Minibinder mutations against UPF0235 protein Dthio_PD3098

The binder covers a surface made of a strand, a neighbouring helix and nearby loops on UPF0235 protein Dthio_PD3098 from Desulfonatronospira. All structures and binding outcomes here are computer predictions, not measurements.

Target sequence: MQADELIMPLRGQGLIRYSDTCMQFLERLDPETWILRVVLKPGADRDEVLGIHAGRLKISVKAPPVDGKANKALCIFLSRSLGIRKKQVWIQRGLQSRNKDLIVSGVAGTVFNALKHVQ

Starting binder, 75 residues: GFIYQEFDGKPQAAKDKETGKLYYLDKNGNWVKFKKDRLEEQARNLGIKDPKQRKELLDNMLMQFDLDDDDDDDQ

Backbone model:
Amino acid sequence: MQADELIMPLRGQGLIRYSDTCMQFLERLDPETWILRVVLKPGADRDEVLGIHAGRLKISVKAPPVDGKANKALCIFLSRSLGIRKKQVWIQRGLQSRNKDLIVSGVAGTVFNALKHVQ
Amino acid sequence: GFIYQEFDGKPQAAKDKETGKLYYLDKNGNWVKFKKDRLEEQARNLGIKDPKQRKELLDNMLMQFDLDDDDDDDQ
Repeated sequence: MQADELIMPLRGQGLIRYSDTCMQFLERLDPETWILRVVLKPGADRDEVLGIHAGRLKISVKAPPVDGKANKALCIFLSRSLGIRKKQVWIQRGLQSRNKDLIVSGVAGTVFNALKHVQ
Repeated sequence: GFIYQEFDGKPQAAKDKETGKLYYLDKNGNWVKFKKDRLEEQARNLGIKDPKQRKELLDNMLMQFDLDDDDDDDQ
């Protein structure tokens, strides 16, 4: 466990984020606003959650990685998977990268339980 | 409140979470409202100098604008 992943000041073990051990790909900005950390696989056979890779939720989309099509497909897929509006999903970082940080707004943290069902 | 989009760790675009309105950072350091119908003017006014990065910022702003339109489309 890297000490920089810890929030709580603990002697001999560094800081431990009490709530982070179950959802490494999720960071809370406020009660209804979250950062969702993703690694995107474009050009796949289907849109689906593939699991967790290096602390990011791995998501495939059918759309090719050109002219923002994969990014749009990702936002649509997430809005449908979470049962929220498309405008509640906003790519904060990684427009040109497989590794993306998305803002998801207007939701409680329990909405992300829909993404835990990864096989 | 506002959420931001970053290039090289620096905020270059913003969205008002309450209204859905989009803004970009201009070459003078001012936040300016994004208008879908003024793309060429806005491309020249962006603070980012690299043409590829400017295109990427604009493409993302258009994508977000299209997503907002799609929220009401049962078309």

Mutations are always in the binder, and each mutant is made from and compared with the template, the best design so far. The first template is the starting binder, which the model cannot place reliably on the target.

Mutant 1. The predicted binding verdict for methionine in place of Glu6 is no real change. In the mutant, this first-strand residue hydrogen-bonds backbone to backbone with target Gln92 and rests against target Arg93, but these contacts bring no clear gain. Glu6 stays.

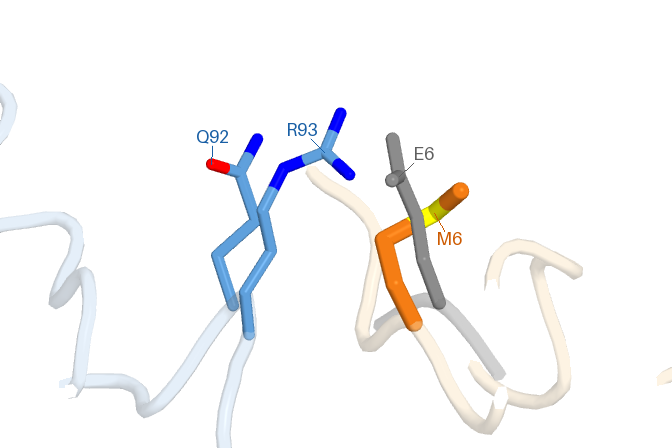
Methionine in place of binder Glu6 beside target Gln92 and Arg93, with the old side chain gray, the new one orange and target residues blue. The close-ups each come from a single predicted structure, whose polar contacts are dashed; the description keeps to bonds found in a majority of the models.

Mutant 2. Applied to the template, proline in place of Lys15 is predicted to disfavor binding. Neither design docks convincingly, so contacts cannot say why. Proline lacks a backbone NH and may disturb the binder's second strand. Lys15 stays.

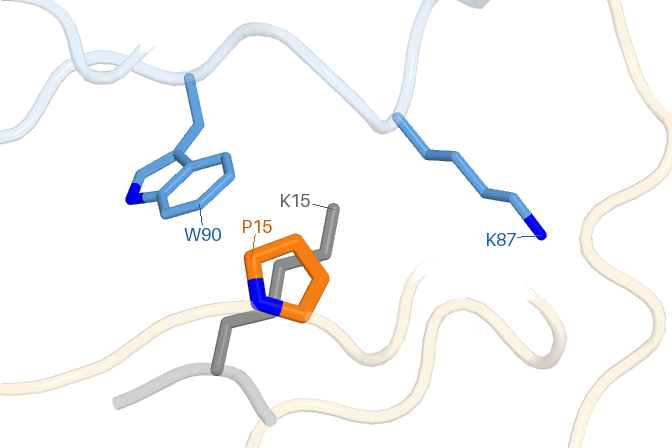
Proline in place of binder Lys15, with target Lys87 and Trp90.

Mutant 3. Threonine in place of Met63 leaves the modelled interaction much as it was. A short, polar side chain replaces a flexible, nonpolar one in the second helix, and the binder's position remains uncertain. The mutation is dropped.

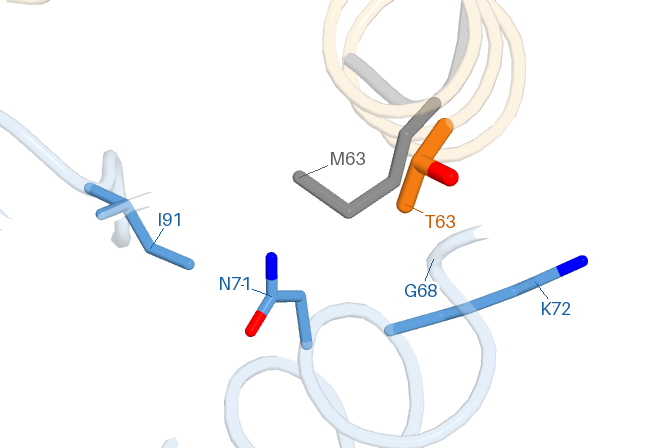
Threonine in place of binder Met63, with target Gly68, Asn71, Lys72 and Ile91.

Mutant 4. Leucine in place of Gln5 and glutamate in place of Asp70 yield a binder expected to grip about as firmly as the template. The first strand becomes more hydrophobic and a second-helix acid lengthens, yet no dependable pose emerges. Neither is kept.

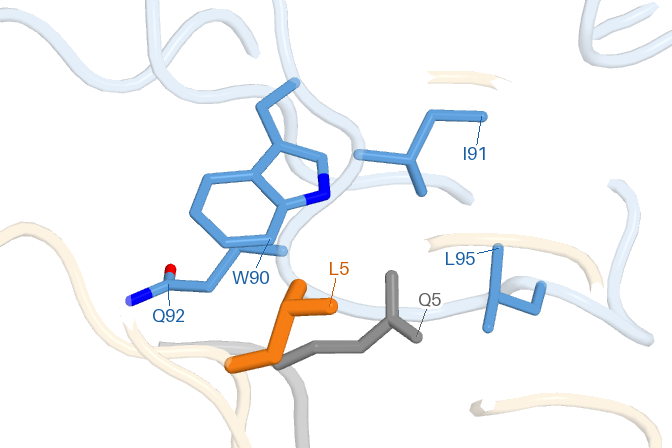
Leucine in place of binder Gln5, with target Trp90, Ile91, Gln92 and Leu95.

Mutant 5. With phenylalanine in place of Met63 and asparagine in place of Leu67, the binder is predicted to hold about as well as before. The second helix gains a ring and a polar amide, but without a settled pose neither can be judged by its contacts. The template stands.

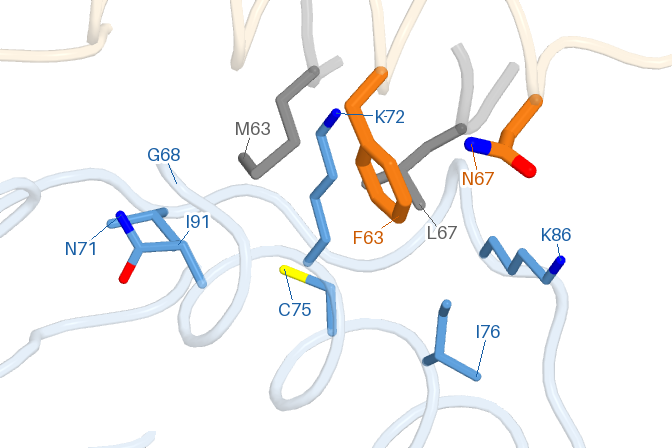
Phenylalanine and asparagine in place of binder Met63 and Leu67, with target Asn71, Lys72, Cys75 and Ile76.

Mutant 6. Carrying glutamate in place of Gln5, the modelled complex appears less stable. The side chains are nearly the same shape, which points to the added negative charge, although there are no trustworthy contacts to confirm it. Gln5 stays.

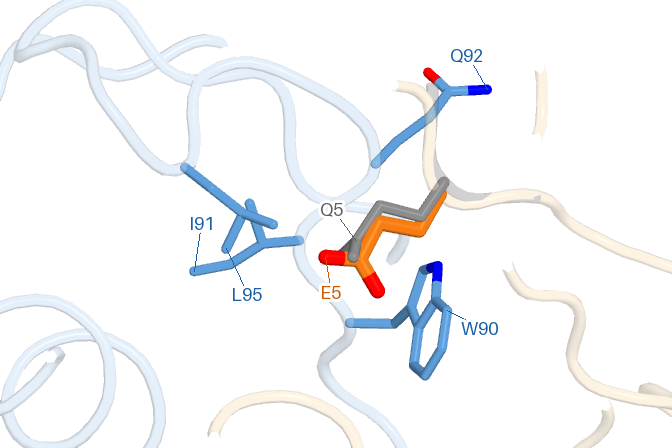
Glutamate in place of binder Gln5, with target Trp90, Ile91, Gln92 and Leu95.

Mutant 7. For asparagine in place of Glu56, the computed verdict is steady binding. The binder now takes a pose, but this second-helix amide only grazes target Gly68, Asn71, Leu95 and Gln96. It is not carried forward.

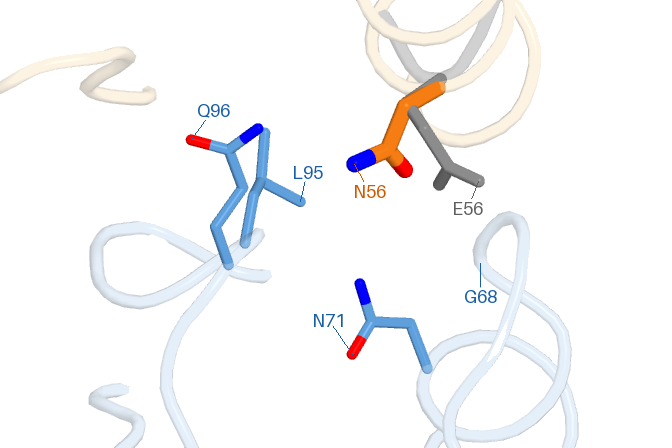
Asparagine in place of binder Glu56, with target Gly68, Asn71, Leu95 and Gln96 and the old binder laid onto the new pose.

Mutant 8. Introducing alanine in place of Glu56 favors binding in the model. The previously unplaced binder docks with the new methyl group against target Gln96. Since asparagine also removes the charge without helping, a small, nonpolar side chain is probably what lets the helix approach this loop. This mutant becomes the template.

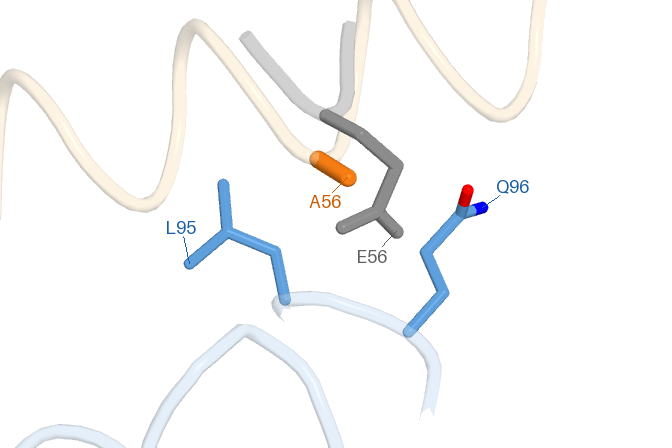
Alanine in place of binder Glu56, with target Leu95 and Gln96.

Mutant 9. The thing to know about arginine in place of Gln64 is that it greatly strengthens the predicted interaction. Glutamine simply lies against target Trp90. Arginine keeps that contact and hydrogen-bonds to the backbone of target Lys86 and Val89, its long reach and several donors plausibly anchoring the second helix.

Elsewhere, binder Asp66 gains a salt bridge to target Lys72, binder Asp59 meets target Asp67, and binder Gln5 leaves target Trp90. Arg64 joins the template.

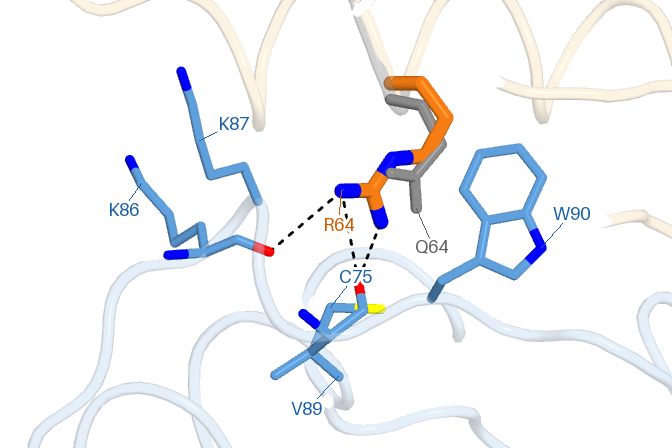
Arginine in place of binder Gln64, with target Lys86, Lys87, Val89 and Trp90.

Mutant 10. Glycine in place of Lys15 gives a binder predicted to grip far less firmly. The lysine hydrogen-bonds to the backbone of target Lys87 and lies along target Trp90, whereas the mutant has no reliable pose. Glycine, like proline earlier, removes that long side chain and may also unsettle the strand. Lys15 stays.

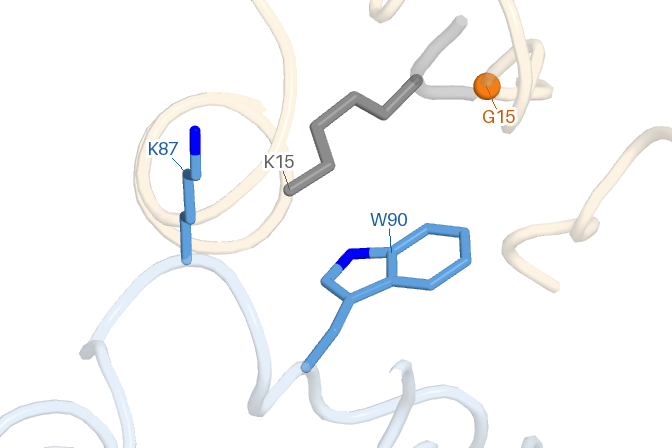
Glycine in place of binder Lys15, with target Lys87 and Trp90.

Mutant 11. With alanine in place of Phe7, the binder is expected to hold about as firmly. The first-strand ring touches target Leu95, while alanine makes no lasting contact, and binder Gln5 loses its hydrogen bond to the backbone of target Gln92. Both contacts seem dispensable. The template keeps Phe7.

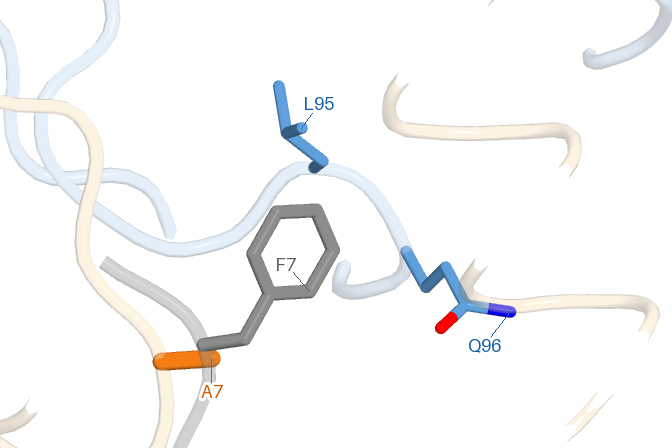
Alanine in place of binder Phe7, with target Leu95 and Gln96.

Mutant 12. Carrying leucine in place of Gln5 and tyrosine in place of Asn60, the modelled complex appears much more stable. Position 5 stays against target Leu95 but gives up its hydrogen bond to the backbone of target Gln92. In the second helix, Asn60 touches only target Leu95, whereas tyrosine spans target Trp90, Ile91 and Leu95 and hydrogen-bonds to the Ile91 backbone. Binder Ile3 loses touch with target Ile103.

Better burial of this hydrophobic patch is a likely explanation, though neither mutation is tested alone. Both enter the template.

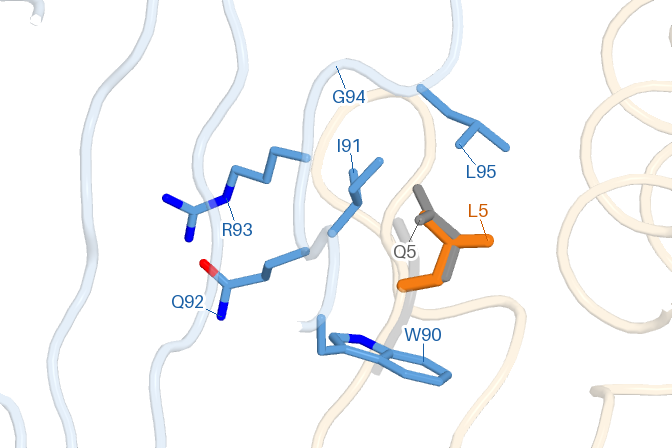
Leucine in place of binder Gln5, with target Trp90, Ile91, Gln92 and Leu95.

Mutant 13. The predicted verdict on histidine in place of Glu6 is weaker binding. Backbone pairing with target Gln92 and packing against target Arg93 survive, but the salt bridge to Arg93 goes. Binder Ile3, Leu5 and Phe7 gain contacts with target Ile103, Ile91 and Gln96 respectively, while binder Asp66 loses its salt bridge to target Lys72 and binder Leu67 leaves target Cys75.

Other uncharged residues can be tolerated at position 6, so the loosened helix contacts may matter as well as the missing charge. Glu6 stays.

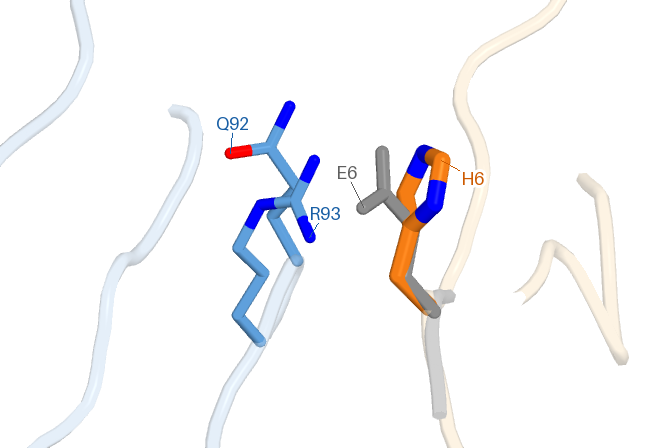
Histidine in place of binder Glu6, with target Gln92 and Arg93.

Mutant 14. Applied together, glutamate in place of Leu5 and lysine in place of Leu67 strongly disfavor binding in the model. In the template, Leu5 meets target Leu95, and Leu67 nestles among target Lys72, Cys75, Ile76 and Lys86. The mutant no longer docks convincingly. Both mutations put charge at hydrophobic contacts, and the new lysine may be repelled by the target's lysines, but the blame cannot be divided. Both are discarded.

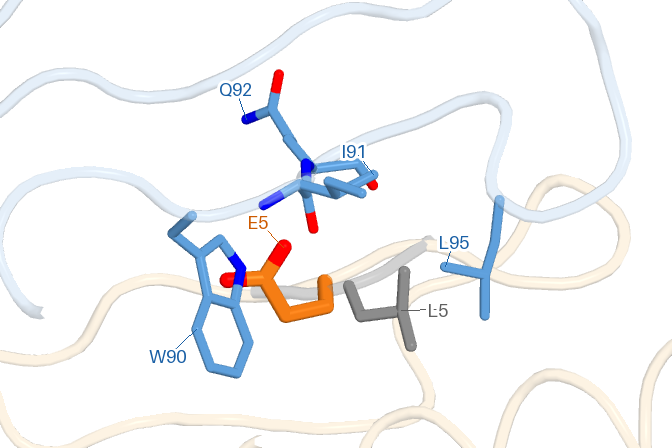
Glutamate in place of binder Leu5, with target Trp90, Ile91, Gln92 and Leu95 and the mutant laid onto the template's pose.

Mutant 15. On its own, asparagine in place of Leu67 weakens the predicted interaction. It loses leucine's contacts with target Cys75 and Ile76 and only brushes target Lys72 and Lys86. The salt bridge from binder Asp66 to target Lys72 also goes, though binder Ile3 and Leu5 reach target Ile103 and Ile91.

A short amide seems a poor filler for this nonpolar site, a cost perhaps hidden in mutant 5, whose template has no settled pose to lose. Leu67 stays.

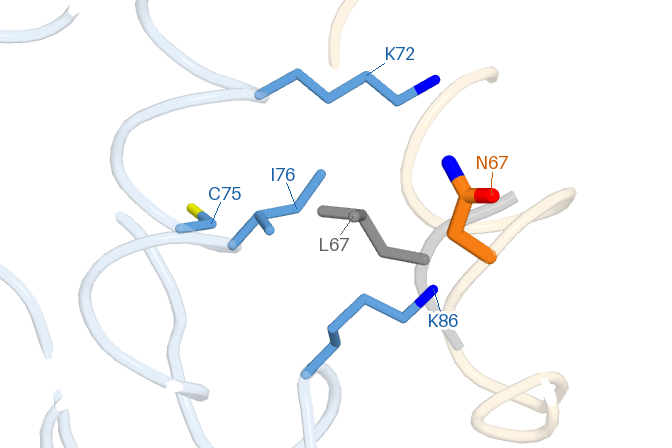
Asparagine in place of binder Leu67, with target Lys72, Cys75, Ile76 and Lys86.

Mutant 16. Tyrosine in place of Glu6 and phenylalanine in place of Tyr60 yield a binder expected to grip about as firmly as the template. Tyr6 keeps the backbone pairing and lies against target Gln92 and Arg93, without the salt bridge. Phe60 still covers target Trp90 and Leu95 but loses both packing and hydrogen bonding with target Ile91.

Binder Ile3, Leu5 and Phe7 gain the same contacts as in mutant 13, while binder Lys15 and Asp68 let go of target Lys87. Gains may offset losses, or the lost polar contacts may matter little. Neither mutation is kept.

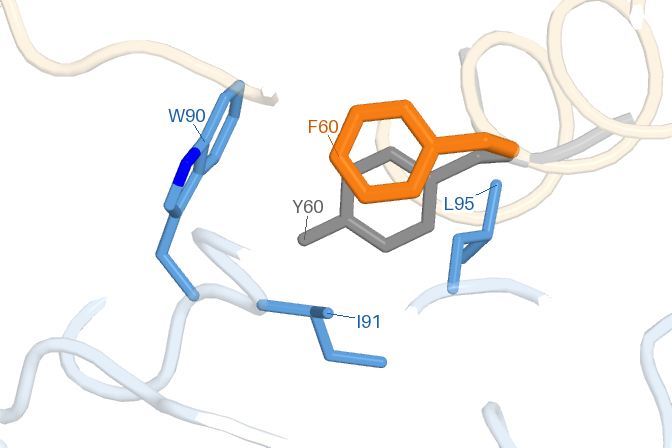
Phenylalanine in place of binder Tyr60, with target Trp90, Ile91 and Leu95.

The best design overall is mutant 12, carrying Leu5, Ala56, Tyr60 and Arg64. It has a confidently modelled interface and is predicted to bind far better than the starting binder.

Final sequence: GFIYLEFDGKPQAAKDKETGKLYYLDKNGNWVKFKKDRLEEQARNLGIKDPKQRKALLDYMLMRFDLDDDDDDDQ

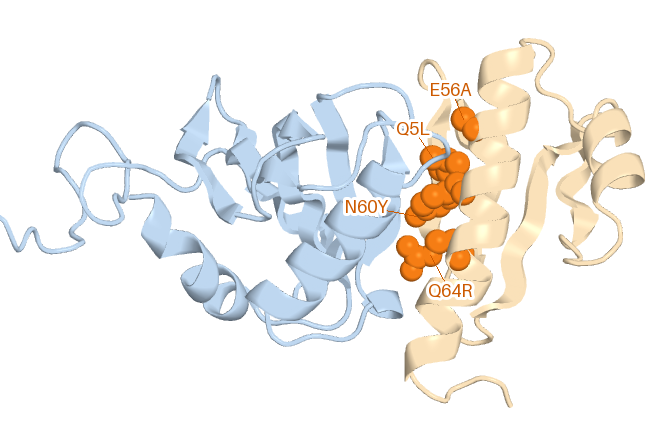
The whole final complex, with the target pale blue, the binder pale orange and side chains that differ from the start as orange spheres.

Against this target, the predictions favor a binder that pairs its first strand with target Gln92 and lays a helix across the adjoining surface. That helix does best with a small side chain at 56 beside target Gln96, arginine at 64 to reach the backbone of target Lys86 and Val89, and leucine at 67 against target Cys75 and Ile76. An aromatic ring at 60, adopted together with leucine at 5, covers the patch around target Trp90 and Leu95, and lysine at 15 lies along Trp90.

Around this core, binder Glu6, Asp66 and Asp73 form modelled salt bridges with target Arg93, Lys72 and Lys87 respectively, though the first is not essential, and binder Phe7 can be trimmed. The predictions argue against proline or glycine at 15, glutamate at 5, histidine at 6, and polar or charged replacements for binder Leu67.